# Mutations in a minibinder against a HipA-like protein

The target was the HipA-like C-terminal domain-containing protein from Gammaproteobacteria.

Target sequence: MESVYSLLQKAPATILDYETTLRILIEKITSSHMVRVQNYRFDVQGFIIDWVRRDLLNIIFGNSDNHGRNTAFMKADNEITLAPIYDFAPMKADPEGIPRTMKWSLACESGGEYNFGAIAQALAEWITPDTLLNALSETASQLVDLPSRLKVRGVPVQILEMPSIGFKFIPDKLARWGLL

Starting binder sequence: MMPRFLRYMYQFLYAVVLDESANDILDAVEEEGYEDLFEEDEEDPDDGLLFKALYKALKNERNQ

In silico complex, binder last:
């Protein structure tokens, strides 16, 4: 298993945005010995959907420990995929409030607001914008239904309705960001 | 709060949002011995209530 941070250290040092990061990762993996000689599969479109979906969840839940430090690739069943979040130990993630170190470019992310339409256009060479936006809209609908889905699982309504939880603000955020 | 505890809290939420099984996450919490971090804290009973309730709910689902 190799971390995203480790892969990036082998690339030009000036790269700090997700668009450029994704290009470097895709180029390194698709040209790798594993993919070209050992015939490992790398689903580029699935990888992009997974990356952007994880970032949406991090943004919504305020998880600033984003992809660079907690993200790794795994090799299983002749396929290279992002490892499940729980498989990668975030020992390098500092709990003292490390800022979000990787971000979308300024055209896509500014001031805590996101333009997922612009993100989809920036990634259009690998995935059609509608394919990505439809996958994100599916996740957005799951986020809107999250309080109901937690209630069904047995989470007490008194907890779900606490003002500090902030679930009531999620639909307006997703609408502003073009996902509803 | 410990970095791994916070990571598990987010992972439980992510599993619910994505309609995925939390069983591997529950197994990892138990294997690493972090169960006690999801129990109610007498000193701050309101701290982490969502995550503690979610953990309890997901554990009950696995046991059924």
């Amino acid at each position: 298993m190799e971390s995203v941070y480790s892969l990036l250290q082998k690339a030009p040092a000036t790269i700090l945005d997700y668009e450029t990061t994704l290009r470097i990762l895709i180029e390194k993996i698709t040209s790798s010995h594993m993919v070209r000689v050992q015939n490992y599969r790398f689903d580029v479109q699935g990888f992009i959907i997974d990356w952007v979906r994880r970032d949406l969840l991090n943004i919504i839940f305020g998880n600033s420990d984003n992809h660079g430090r907690n993200t790794a690739f795994m090799k299983a069943d002749n396929e290279i995929t992002l490892a499940p979040i729980y498989d990668f130990a975030p020992m390098k993630a500092d709990p003292e409030g490390i800022p979000r170190t990787m971000k979308w470019s300024l055209a896509c992310e500014s001031g805590g607001e996101y333009n997922f339409g612009a993100i989809a256009q920036a990634l259009a060479e690998w995935i059609t914008p509608d394919t990505l936006l439809n996958a994100l809209s599916e996740t957005a609908s799951q986020l809107v239904d999250l309080p109901s889905r937690l209630k069904v699982r047995g989470v007490p309504v008194q907890i779900l309705e606490m003002p500090s939880i902030g679930f009531k603000f999620i639909p307006d955020k997703l609408a502003r960001w073009g996902l509803l | 709060m410990m970095p791994r505890f916070l990571r598990y809290m987010y992972q439980f939420l992510y599993a619910v949002v994505l309609d995925e099984s939390a069983n591997d996450i529950l197994d990892a919490v138990e294997e690493e011995g972090y169960e006690d971090l999801f129990e109610e804290d007498e000193e701050d009973p309101d701290d982490g209530l969502l995550f503690k309730a979610l953990y309890k709910a997901l554990k009950n689902e696995r046991n059924q």

All structures and effects on binding described here were computed, and none has been tested by experiment.

1. The first candidate changed binder Asp47 to His, in helix 4. The predicted verdict was an improved binder. The aspartate had made no lasting contact, whereas the histidine lay against target Ile165, and binder Asp46 gained packing and a hydrogen bond with target Ser164. Binder Gln11 also gained a hydrogen bond to the backbone of target Tyr86, while Tyr14 lost one to target Asn63. A ring probably suited the nonpolar isoleucine better than a carboxylate did. His47 was carried forward.

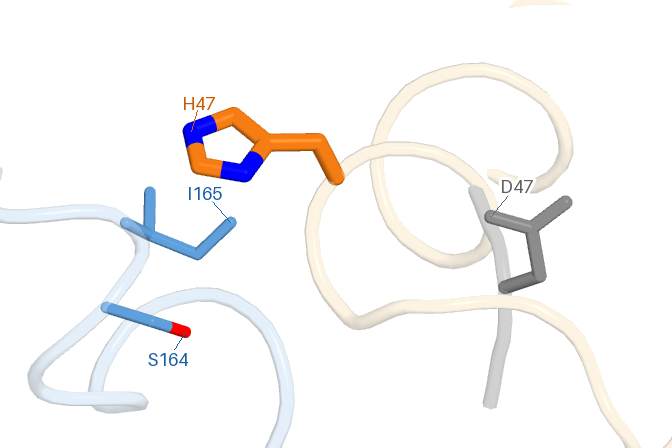
Asp47 to His near target Ser164 and Ile165, with the old side chain in gray superposed on the new pose, the new one in orange and target residues in blue. These views use one predicted model apiece and draw its polar contacts as dashes; the discussion ignores those that don't recur across predictions.

2. Set against the incumbent, the Phe38 to Val candidate was predicted to bind far more tightly. Neither side chain at this helix 3 position held a contact with the target, so the effect was presumably indirect, perhaps through the packing of the binder's own helices. Binder Tyr14 recovered its hydrogen bond to target Asn63, and binder Val16 and Ala53 settled against target Leu146 and Val155, respectively. Binder Gln11 lost its packing on target Ile85 and its hydrogen bonds to the target backbone. Val38 joined His47 in the incumbent.

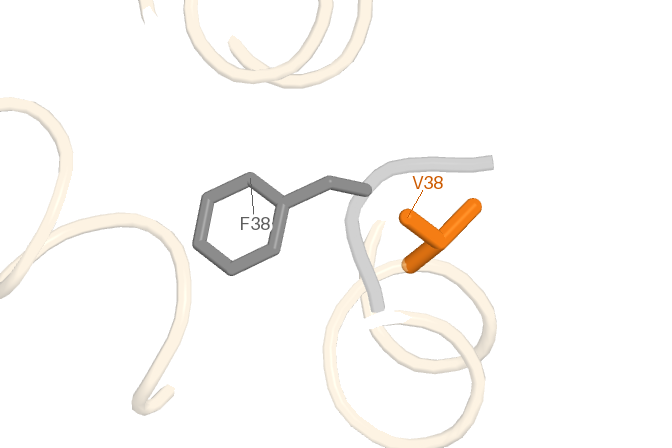
Phe38 to Val, with the old binder superposed on the new pose and no target residue near enough to draw.

3. In models of the complex, the Tyr14 to Ala candidate bound about as favorably as the incumbent. From helix 1, the tyrosine had rested against target Leu57, Phe61 and Ile85 and hydrogen-bonded to Asn58 and Asn63. Alanine kept only the Ile85 contact. The contacts did not explain why so large a loss cost so little, and Tyr14 stayed.

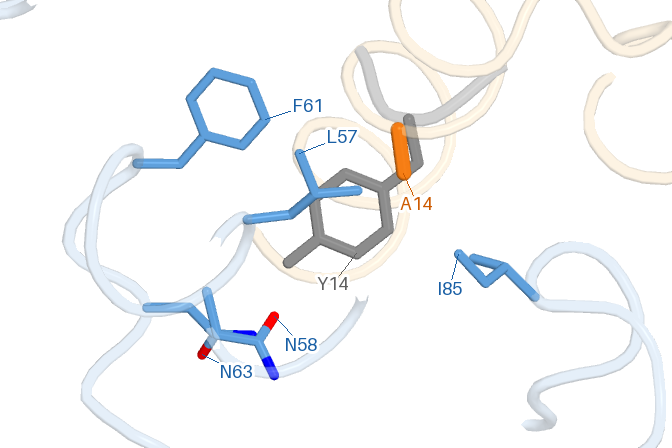
Tyr14 to Ala among target Leu57, Asn58, Phe61, Asn63 and Ile85.

4. Ile25 to Leu, in helix 2, was likely a wash for predicted binding. Both isomers offered a nonpolar surface to target Tyr86, although binder Gln11 lost contact with that residue. The position of the branch seemed to matter little, and Ile25 was kept.

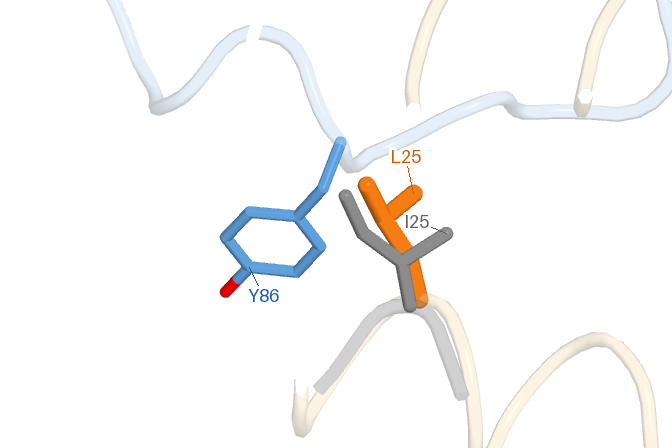
Ile25 to Leu beside target Tyr86.

5. Modeling suggested that, upon mutation of Leu49 to Ile in helix 4, the binder retained its affinity. Either side chain met target Ile159, as expected of similar hydrophobic residues. Binder Ala53 slipped away from target Val155 without evident cost. The incumbent stood.

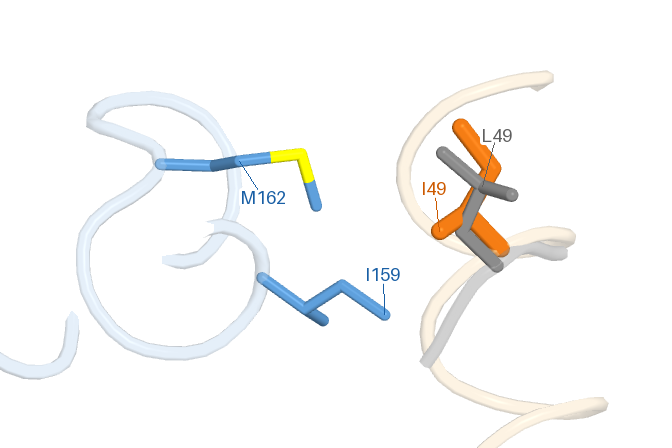
Leu49 to Ile near target Ile159 and Met162.

6. With Asp19 to Leu, in the loop after helix 1, the binder was expected to hold the target much as before. The aspartate had only grazed target Arg149, and leucine merely brushed Arg149 and Gln142. There was apparently no firm charge pair to lose and little packing to gain, so Asp19 remained.

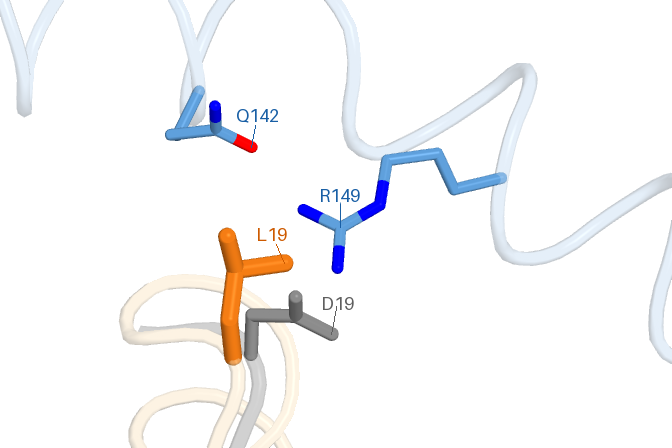
Asp19 to Leu near target Gln142 and Arg149.

7. Next came Ala53 to Tyr in helix 4, and the computed verdict was an equivalent binder. Alanine had touched only target Val155, while the ring also reached Pro156 and Ile159. The wider footprint brought no clear benefit, for reasons the contacts did not reveal, and the mutation was set aside.

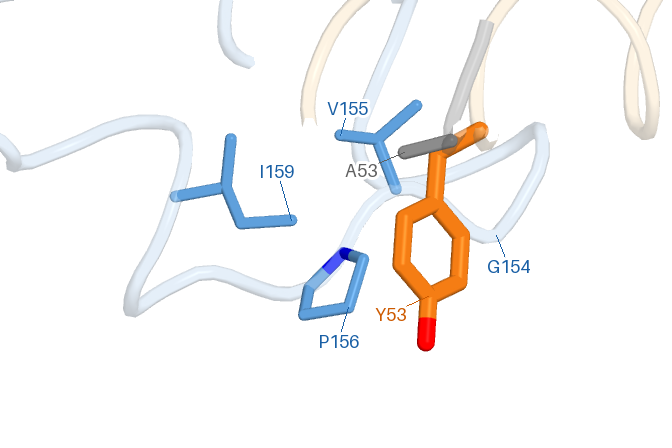
Ala53 to Tyr beside target Gly154, Val155, Pro156 and Ile159.

8. Compared with the incumbent, the Arg7 to Asn candidate was predicted to bind about the same. This helix 1 arginine had formed a salt bridge with target Asp65, whereas the shorter, neutral asparagine found no regular partner. The bridge may have been worth little, as is common when water competes for the charges. Arg7 was retained.

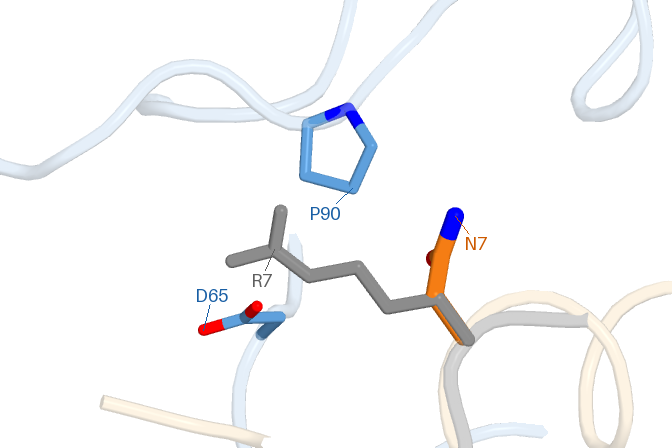
Arg7 to Asn near target Asp65 and Pro90.

9. In the modeled complex, the Met2 to Pro candidate bound about as well as the incumbent. In the binder's N-terminal loop, methionine had skimmed target Asn63, Ser64 and Asp65, and proline leaned on Ala93 instead. This looked like an exchange of minor peripheral contacts, and it was not adopted.

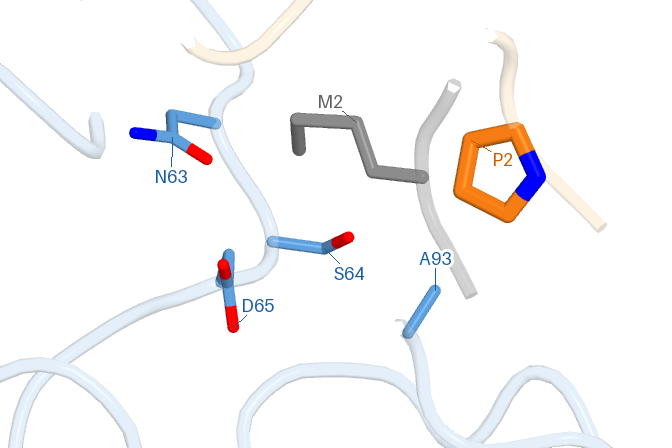
Met2 to Pro near target Asn63, Ser64, Asp65 and Ala93.

10. Asp19 to Tyr was probably neutral, by the prediction. Unlike the loosely placed aspartate, the ring made real contact with target Gln142 and Arg149. Meanwhile binder Val17 picked up target Gln142 and let go of Leu57, a shift that may have offset the new packing. The incumbent was unchanged.

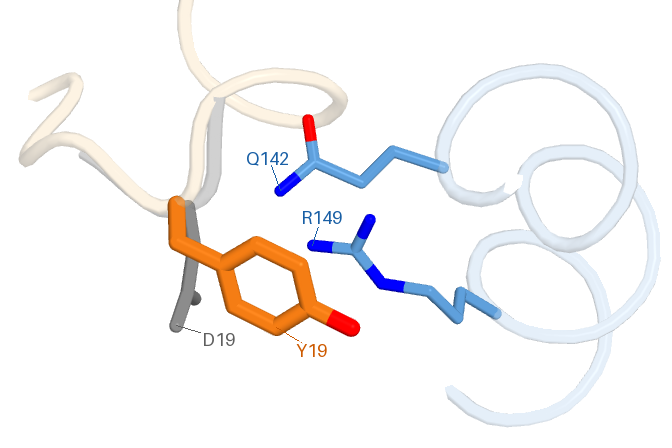
Asp19 to Tyr beside target Gln142 and Arg149.

11. The calculations suggested that, on changing Tyr14 to Phe, the binder kept its affinity. The ring still sat against target Leu57, Phe61 and Ile85 and also touched Asn58, but the hydrogen bonds went with the hydroxyl. Binder Asp24 also came close to the like charge of target Asp87. Together with the alanine result, this implied that those hydrogen bonds were dispensable, though Tyr14 stayed.

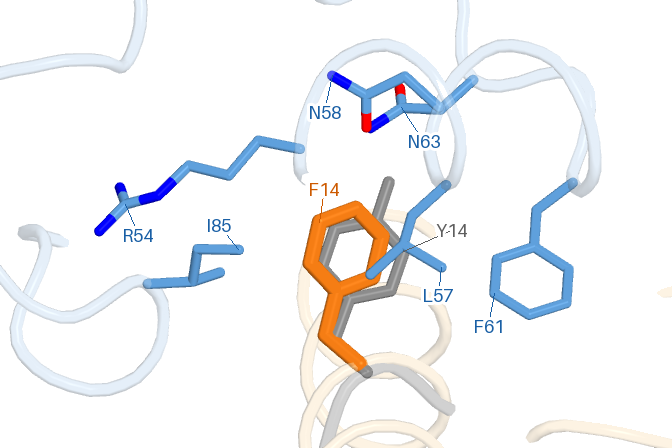
Tyr14 to Phe among target Arg54, Leu57, Asn58, Phe61, Asn63 and Ile85.

12. With Glu20 to Val, the binder was predicted to engage the target about as avidly as before. The loop glutamate had hydrogen-bonded to target Tyr86, while valine made no persistent contact. A polar bond from a loop may add little over hydration of the same groups. Glu20 was kept.

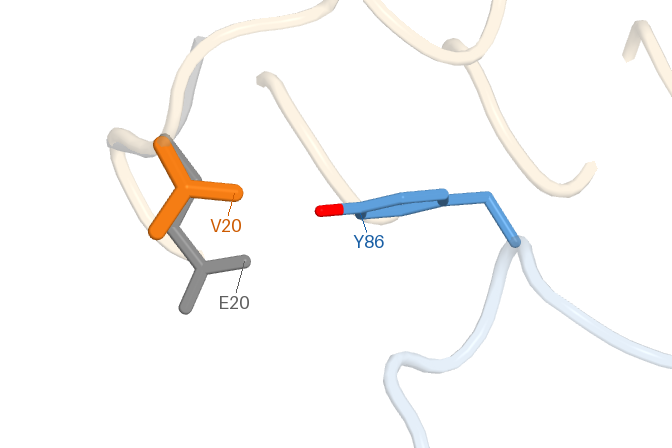
Glu20 to Val near target Tyr86.

13. For Leu49 to Arg, the modeled verdict was a comparable binder. Arginine preserved the leucine's contact with target Ile159, plausibly through the aliphatic stretch of its side chain. Leucine, isoleucine and arginine could all supply such a surface, which may be all this position needed. Leu49 remained.

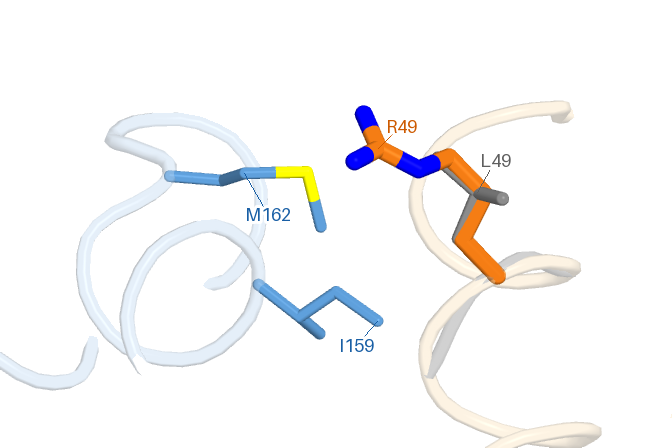
Leu49 to Arg near target Ile159 and Met162.

14. Between the Tyr10 to His candidate and the incumbent, predicted binding was about level. The helix 1 tyrosine had lain against target Phe61 and Asn63 and hydrogen-bonded to the Gly62 backbone. Histidine kept the Asn63 contact and bonded to the Phe61 backbone instead, so a smaller polar ring seemed able to do similar work. Tyr10 was retained.

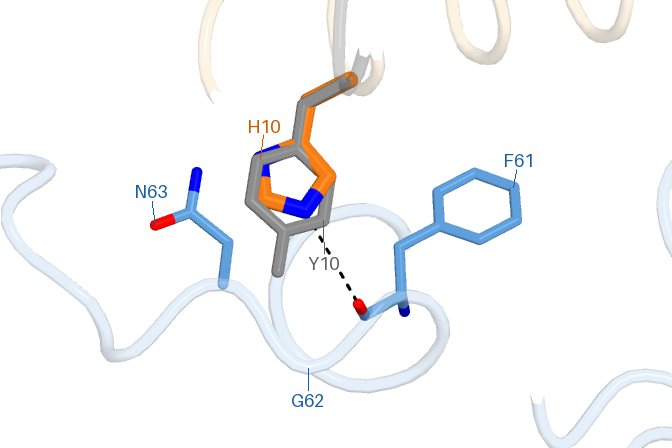
Tyr10 to His beside target Phe61, Gly62 and Asn63.

15. Modeled with the target, the Asp41 to Ser candidate bound about as favorably as the incumbent. Neither residue engaged the target from this spot in helix 3. Unlike the mutation at position 38, it showed no sign of an indirect effect, and it was not carried forward.

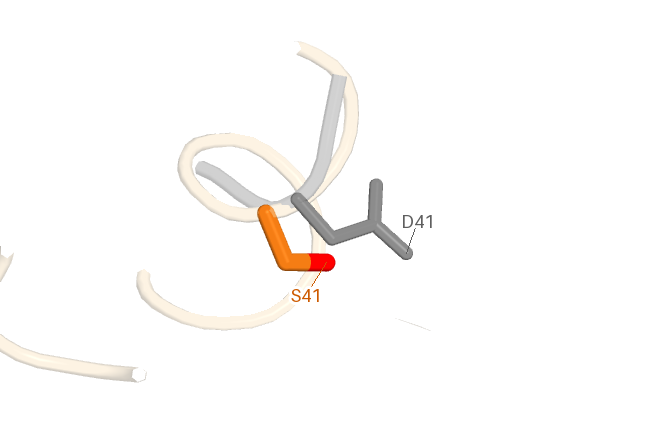
Asp41 to Ser, with no target residue close enough to show.

16. Asp46 to Pro, in helix 4, was likely a setback for predicted binding. The aspartate had nestled against target Met162 and Ser164 and hydrogen-bonded to the serine. Proline kept that packing and added target Ile165 but lost the hydrogen bond, and binder Ala53 parted from target Val155. The missing bond, or proline's constraint on the backbone, could have been responsible. The mutation was rejected.

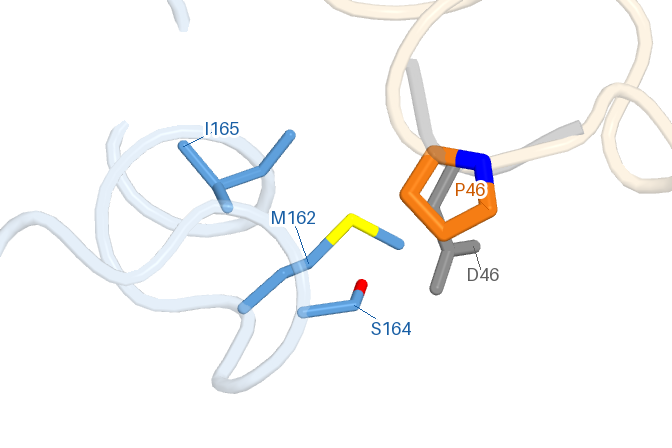
Asp46 to Pro beside target Met162, Ser164 and Ile165.

17. Modeling indicated that, after mutation of Ile25 to Val, the binder's affinity was essentially preserved. The shorter side chain still reached target Tyr86, as isoleucine and leucine had, suggesting a loose requirement for aliphatic packing. Ile25 stayed.

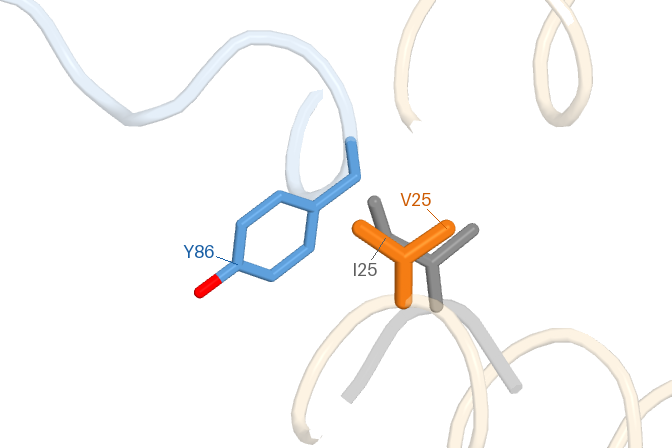
Ile25 to Val beside target Tyr86.

18. With Asp46 to Ser, the binder was expected to bind much as before. Serine kept the contact with target Met162 and the hydrogen bond to Ser164, though not the packing there, and binder Leu49 now reached Met162 too. Alongside the proline result, this suggested that hydrogen bonding or an ordinary backbone mattered more than the charge. Asp46 was kept.

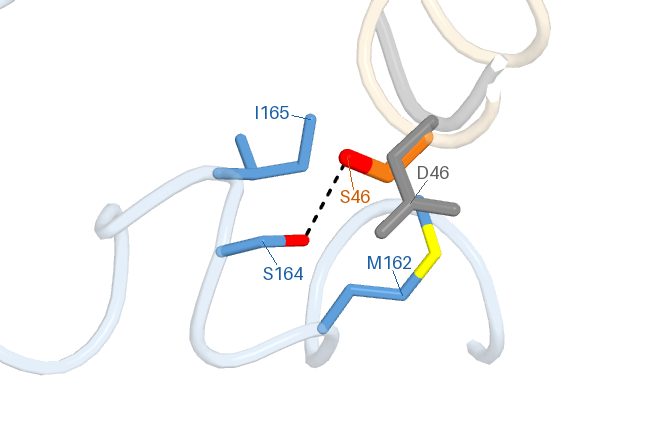
Asp46 to Ser beside target Met162, Ser164 and Ile165.

The best design overall was the second candidate, which carried Asp47 to His and Phe38 to Val. It was predicted to bind far better than the start, with a confidently modeled interface.

Final binder sequence: MMPRFLRYMYQFLYAVVLDESANDILDAVEEEGYEDLVEEDEEDPDHGLLFKALYKALKNERNQ

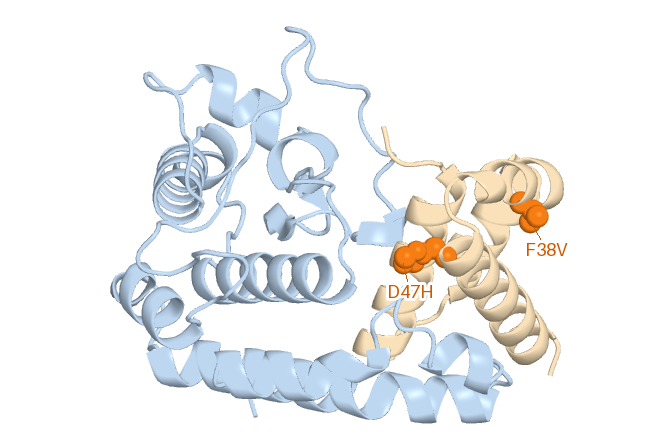
The whole final complex, with the target in pale blue, the binder in pale orange and the mutated side chains His47 and Val38 as orange spheres.

The predictions favored a largely hydrophobic interface carried by binder helices 1 and 4. On helix 1, Leu13, Val16, Val17 and Leu18 covered a target surface that included Leu57, Phe61, Leu143, Leu146 and Leu150, and the backbones of both valines hydrogen-bonded to target Arg149. On helix 4, Leu50 met target Ile159 and Ile165, Leu54 met target Leu150, and Glu61 paired with target Arg153. These binder positions were never mutated, so their importance was inferred from contacts alone.

Among the binder positions that were varied, the models preferred histidine to aspartate at 47, against target Ile165, and strongly preferred valine to phenylalanine at 38, away from the interface. At 46 they favored a small hydrogen-bonding partner for target Ser164, either aspartate or serine, with proline the residue to avoid. They accepted either polar ring at 10, branched aliphatic residues at 25 and side chains with some aliphatic length at 49. They gave no clear reward for added bulk at 19 or 53, and they tolerated the individual loss of polar contacts at 7, 14 and 20, so contacts gained or lost were by themselves a poor guide to predicted binding.